Edits to a minibinder against a stress-response A/B barrel protein

The target is a stress-response A/B barrel domain-containing protein from Bacillales.

Target sequence: MIQRTVLVKFAETTTEEQLQEVVTRFKALESHLKGIVDLQAGLNFAEKSKEYQVVLMVRFENRAALDAYVENAEHQAVAAYIRENGRVDSIGVDIEI

Starting binder sequence: GRRRLEANVVFDAEKGDTVDAFVVLRVVEGGEESFRVLRVEKPASGYGVLTEEDIERILELFRENAPDFDEEDLRQLRRLLEELRRRMERQ

Co-folded model of the target and the binder:
């Protein structure tokens, strides 16, 4: 089983509505992709933290499911929305669990 | 407490002689979920390792950066971090 954790930082001009839309789009991926054990997404509520506002945690059955997710058009569309709406940085970490 | 917590620690790729450990806390309260994320910088030699000193530092940083957490929440977080430490040691 593989866990992917993604933290996304957005520009100060990105609105809370836009951040929530990213969360909504991430959550929608679970129903459209095979091999996802679970998916959790939400906003980082640490008030003093200005670094990473959106969190995604996805667990995949195996490496093949992760590879299919990376290639998936719906996932690519979420990535495009993120880029278009003020992405400044992201941290992506994959671990075997 | 009314809150259910889940804790994860993930290590980013090293940047020279240091590595970032991200403590990702999932908080469920009243059916709603939220996240708390804290970045902890460590020496690269500390990749994949969680020490008692790290746990104390993480708890202090959460106390400072999540003032809505009471002492019961912090005790739950300590238990979760100790369990993570034990699991990491067995690998």

All structures and binding outcomes here are computed predictions, and none was measured.

Round 1 introduces V24A, E33D and V37A. As far as predicted binding goes, the set is roughly neutral, and the starting design remains the parent. In the binder's third strand, Ala37 keeps valine's packing against target Leu7 and its backbone hydrogen bond to target Asn44, but stops packing against Asn44. Binder positions 24 and 33 only graze the target before and after. New contacts, including a salt bridge from binder Glu6 to target Arg59, may offset the loss.

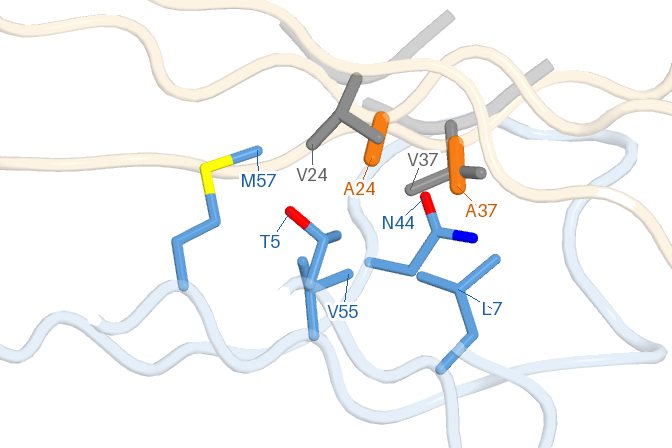
V37A and V24A near target Thr5, Leu7, Asn44 and Met57, with old side chains gray, new ones orange and target residues blue. In every panel, a dashed line is a polar contact in that particular model; a bond that most other predictions lack is treated as absent in the text.

Round 2 combines V37A, V40P and G46E. Looking at these edits, the predicted binding verdict is unfavorable. The binder can no longer be placed reliably on the target. Neither Val40 nor Gly46 makes steady contact in the parent, but proline removes a backbone hydrogen-bond donor and may disturb the strand carrying position 37.

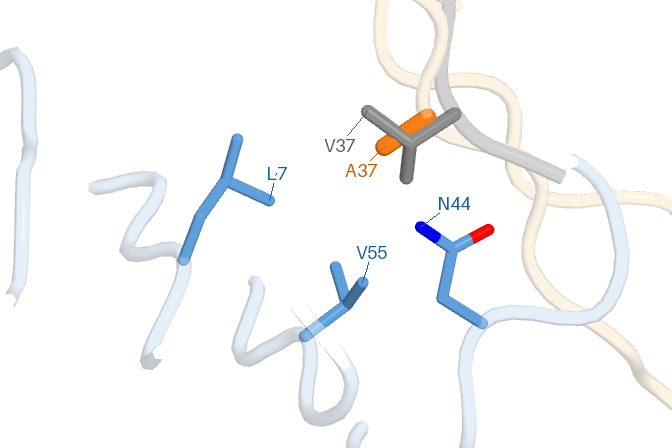
V37A beside target Leu7, Asn44 and Val55.

In round 3, consider E6L and V37M, which together tend to worsen predicted binding. No dependable bound arrangement emerges. The parent's Glu6 only brushes target Gln40, whereas its Val37 rests against target Leu7 and Asn44, where a long, flexible methionine may fit less well than a branched side chain.

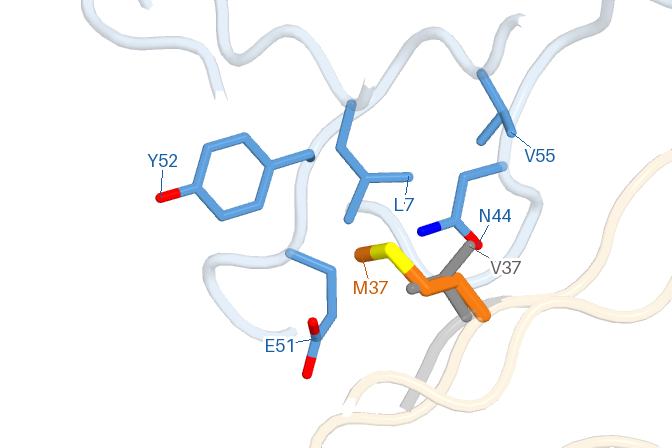
V37M among target Leu7, Asn44, Glu51, Tyr52 and Val55.

Round 4 makes N65D and A66D. For binding the target, the pair is predicted to be highly beneficial, and it gives the new parent. In the binder's first helix, Asn65 lay against target Lys48. Asp65 instead packs against target Ala46 and Glu47 and hydrogen-bonds to the backbone of Glu47 and Lys48. A short carboxylate suits a loop's exposed amides, but Asp66, though without steady target contact, may share the credit.

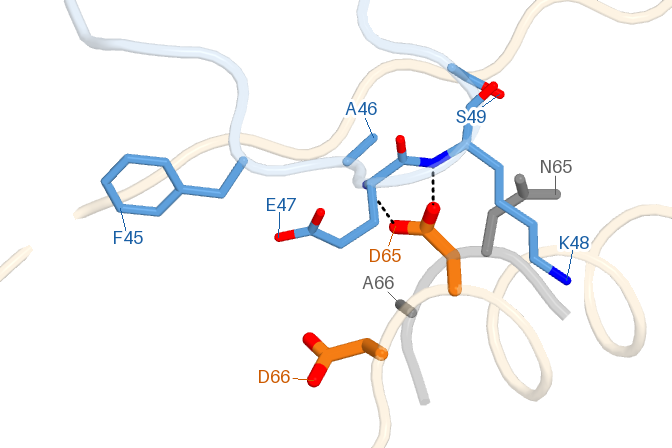
N65D and A66D beside target residues Phe45 through Ser49.

Round 5 brings N8S and F35I. Here the computed binding verdict is strongly unfavorable. The variant's placement is uncertain. In the parent, Asn8 hydrogen-bonds to target Gln3, while Phe35 covers target Gln40, Ala41, Gly42 and Val55 and pairs its backbone with target Leu43 and Phe45. Glycine leaves room for a flat ring, which isoleucine may fill poorly, although either edit could be responsible.

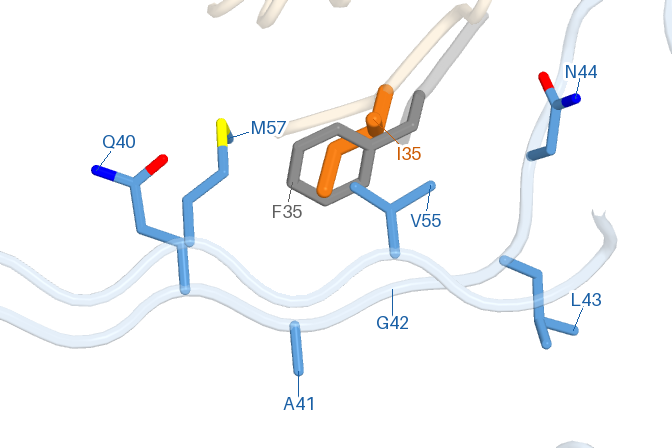
F35I with target Gln40, Ala41, Gly42, Val55 and Met57.

For round 6, consider D12L, R26K and V37E, which are expected to worsen binding greatly. No trustworthy complex is obtained. Glutamate would put a charge beside hydrophobic target Leu7, a plausible cost. The other edits may disturb the packing of binder Asp12 against target Ile91 and binder Arg26 against target Gln40.

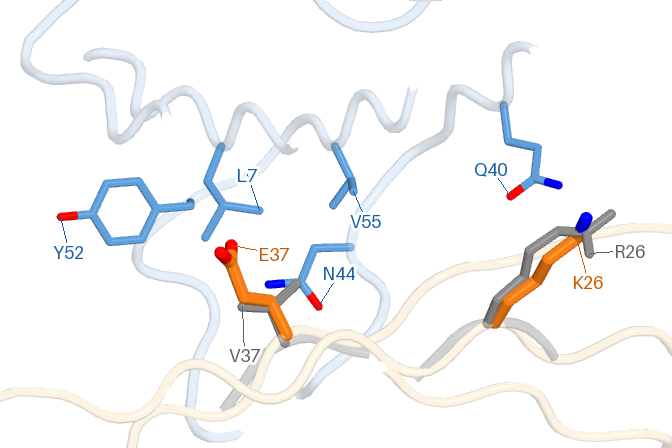
V37E and R26K, overlaid on the parent's pose, near target Leu7, Gln40, Asn44 and Tyr52.

Round 7 applies F11H, E33Q and F35V. As far as modelled binding goes, they are severely detrimental. The binder finds no well-defined position. The parent's Phe11 and Glu33 touch the target only lightly, so losing the Phe35 ring over target Gly42 and Val55 seems the likeliest cause.

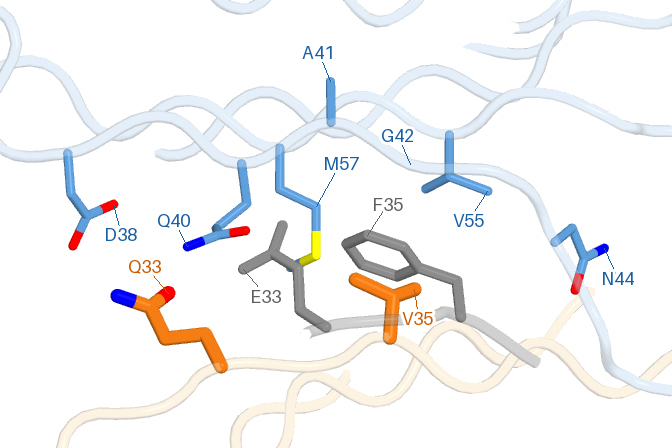
F35V and E33Q near target Gln40, Ala41, Gly42 and Val55.

Round 8 tries D12E, F22Y and D65G. Looking at this trio, the predicted verdict is strongly unfavorable. The bound geometry is unreliable, so explanations rest on the parent. There, Phe22 in the second strand nestles against target Leu7, Tyr52 and Ile91, where an added hydroxyl may be hard to bury. Glycine at binder position 65 also removes the side chain that engages the target loop.

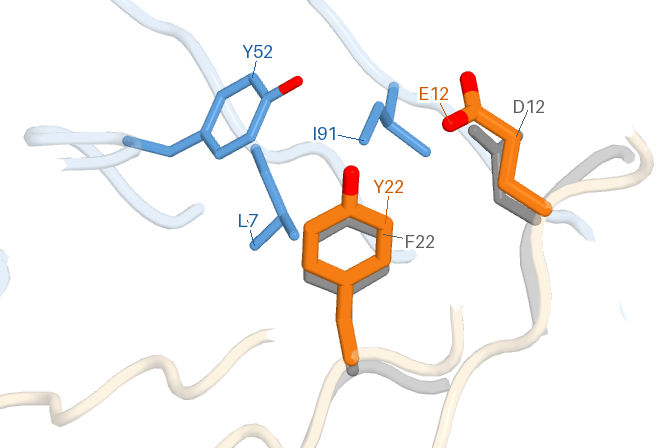
F22Y and D12E beside target Leu7, Tyr52 and Ile91.

In round 9, consider V37A, D65N and R87E, which sharply worsen computed binding. Binder Ala37 makes backbone hydrogen bonds to target Asn44 and Ser49 but gives up valine's packing against Leu7 and Asn44. Binder Asn65 merely rests on target Lys48, without aspartate's hydrogen bonds. Both losses probably matter, while binder position 87 has no steady contact in either form.

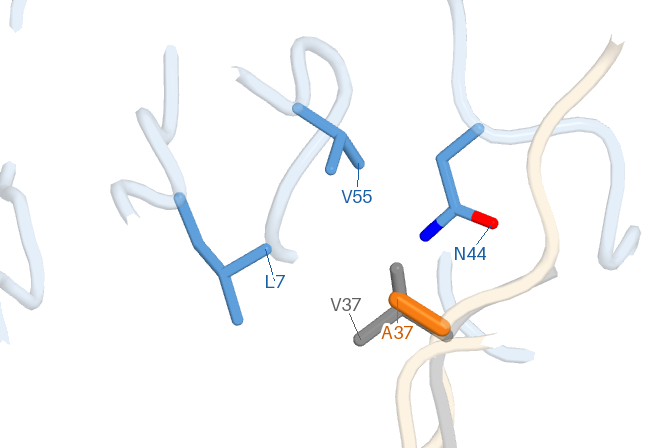
V37A with target Leu7, Asn44 and Val55.

Round 10 pairs D12E with D65H. For predicted binding, the pair is highly detrimental. Binder Glu12 still meets target Ile91, as aspartate did. Binder His65 leans on target Lys48 but loses the packing against Ala46 and Glu47 and the hydrogen bonds to the loop backbone, suggesting that its ring cannot replace a small polar group there.

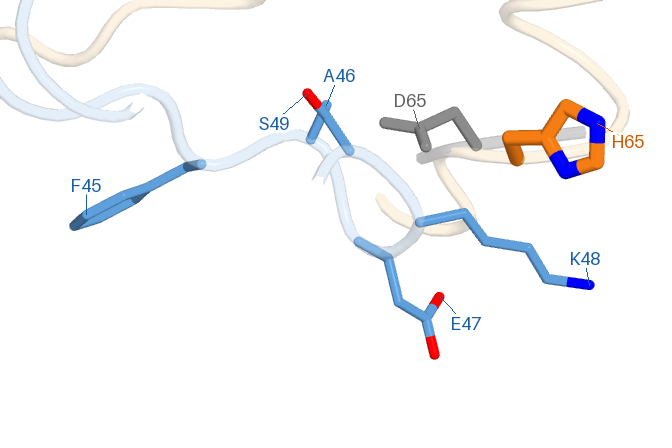
D65H alongside target residues Phe45 through Ser49.

Round 11 makes V37A and E83R. The modelled binding verdict on these edits is unfavorable. Binder Ala37 retains its contact with target Leu7 and its hydrogen bond to target Asn44, but no longer packs against the latter. Binder Val10 also shifts from target Val93 to Ile91 and Gly92. Since position 83 in the binder's second helix makes no steady contact, the smaller side chain at 37 is the likelier cause.

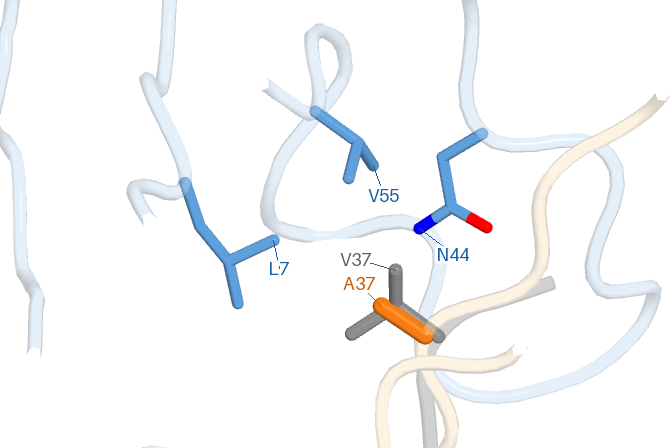
V37A near target Leu7, Asn44 and Val55.

For round 12, consider V37A, D65N and L74F, which tend to weaken predicted binding. Binder Ala37 again loses packing against target Asn44, and binder Asn65 only skims target Ala46 and Glu47. Binder position 74 has no lasting target contact. A new salt bridge from binder Glu6 to target Arg59 apparently does not make up for the looser hold on the loop.

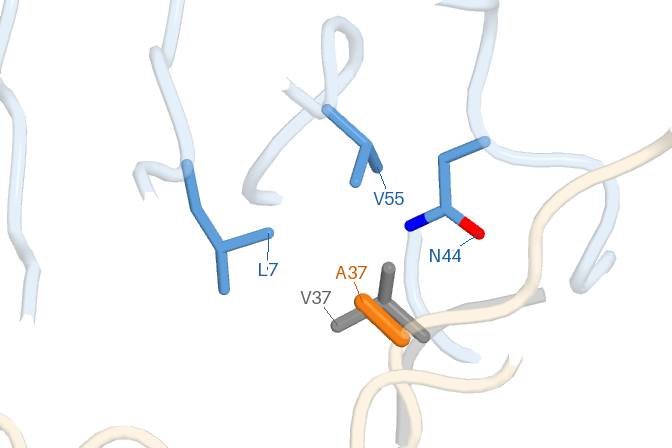
V37A and target residues Leu7, Asn44 and Val55.

Round 13 introduces R36M, V37I and Y47F. As far as binding the target goes, the set is predicted to be beneficial, and all three edits join the parent. Binder Ile37 keeps valine's contacts and also reaches target Tyr52 and Val55, consistent with a slightly larger branched side chain filling a hydrophobic recess. Binder Met36 retains arginine's contact with target Phe45 and adds Ala46, while binder Phe47 makes no steady contact. Binder Asp65 also gains a backbone-to-backbone hydrogen bond with target Glu47. The contributions cannot be separated.

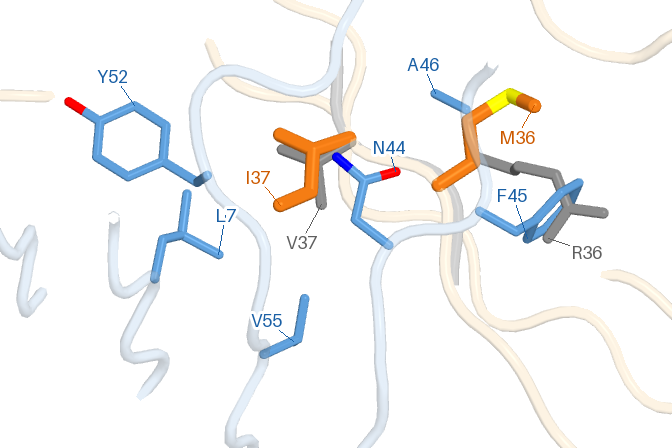
V37I and R36M among target Leu7, Asn44, Phe45, Ala46, Tyr52 and Val55.

Round 14 brings F11W, E33I and F35W. Looking at these changes, the computed verdict is strongly unfavorable. Isoleucine removes the salt bridge that the parent's Glu33 now makes with target Lys27. Binder Trp35 reaches target Met57 but loses contact with Ala41 and the backbone bond to Leu43, perhaps because its larger ring displaces the strand. Binder Trp11 finds no steady partner, and binder Asp12 comes near the like charge of target Asp89.

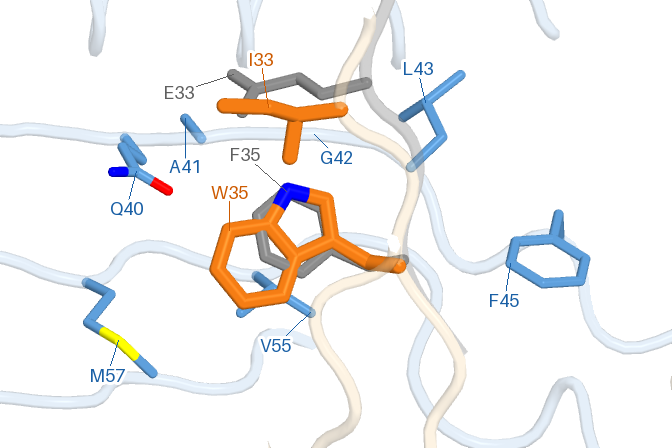
F35W and E33I near target Gln40, Gly42, Leu43, Phe45 and Met57.

In round 15, consider D12F, S34M and I37Q, which greatly worsen modelled binding. Binder Gln37 keeps only target Leu7, losing isoleucine's packing against Asn44, Tyr52 and Val55 and its hydrogen bond to Asn44. A polar amide probably suits this recess poorly. Binder Met34 stays against target Phe45, and binder Phe12 adds contact with target Val93 without rescuing the design.

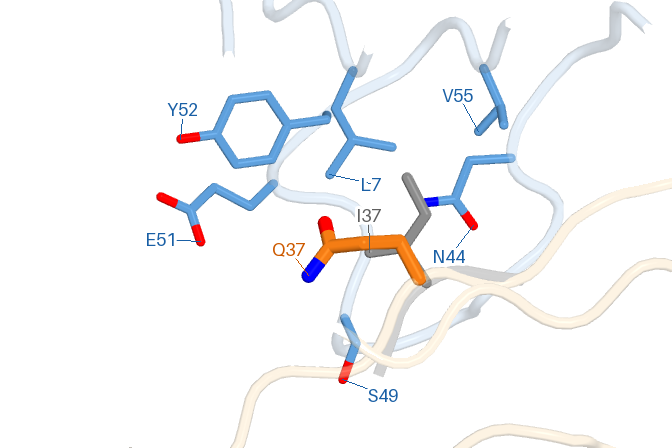
I37Q among target Leu7, Asn44, Tyr52 and Val55.

Round 16 combines G46E, D65N and E83R. For predicted binding, the combination is beneficial, and it is carried forward. Unlike in rounds 9 and 12, binder Asn65 preserves all of aspartate's contacts, which by now include hydrogen bonds to the backbone of target Glu47, Lys48 and Ser49. A negative charge at this position therefore seems dispensable in this parent. Binder Glu46 and Arg83 make no steady contact and shifts elsewhere are mixed, so the contacts do not explain the gain.

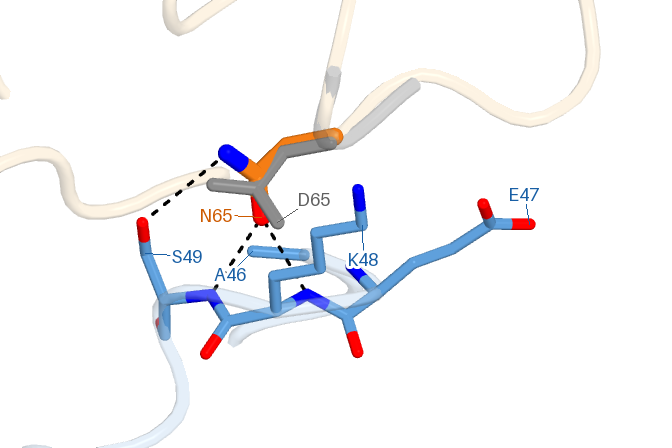
D65N beside target Ala46, Glu47, Lys48 and Ser49.

The round 16 design is the best overall, with a confidently modelled interface and far better predicted binding than the start. It carries R36M, V37I, G46E, Y47F, A66D and E83R, with position 65 back at its original asparagine.

Final binder sequence: GRRRLEANVVFDAEKGDTVDAFVVLRVVEGGEESFMILRVEKPASEFGVLTEEDIERILELFRENDPDFDEEDLRQLRRLLERLRRRMERQ

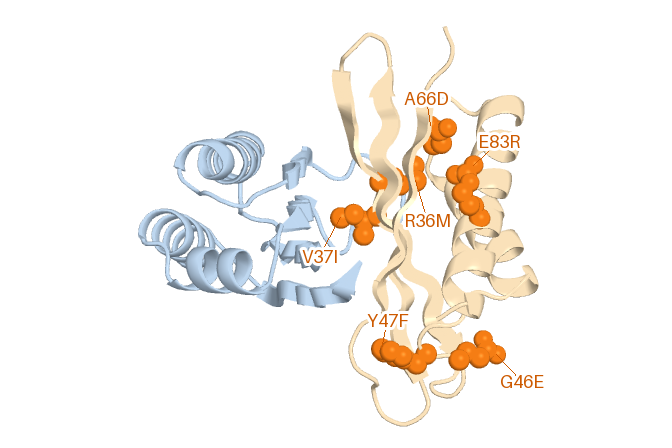
The final complex, with the target pale blue, the binder pale orange and side chains that differ from the start as orange spheres.

The predictions favor an interface built on the binder's third strand, with Phe35 lying over target Gly42 and Val55, Met36 against target Phe45 and Ala46, and a branched hydrophobic residue at 37, preferably isoleucine, against target Leu7, Asn44 and Tyr52. Binder Phe22 extends the hydrophobic cover to target Ile91, while binder Glu33 and Arg39 pair with target Lys27 and Glu51. At binder position 65 they favor a short hydrogen-bonding side chain that engages the target loop backbone, either aspartate or, in the final setting, asparagine.

They disfavor designs with isoleucine, valine or tryptophan at binder position 35, methionine, glutamate or glutamine at 37, or glycine or histidine at 65, and designs with Ala37 are at best neutral. Because every edit came with others, these preferences are inferences from recurring patterns.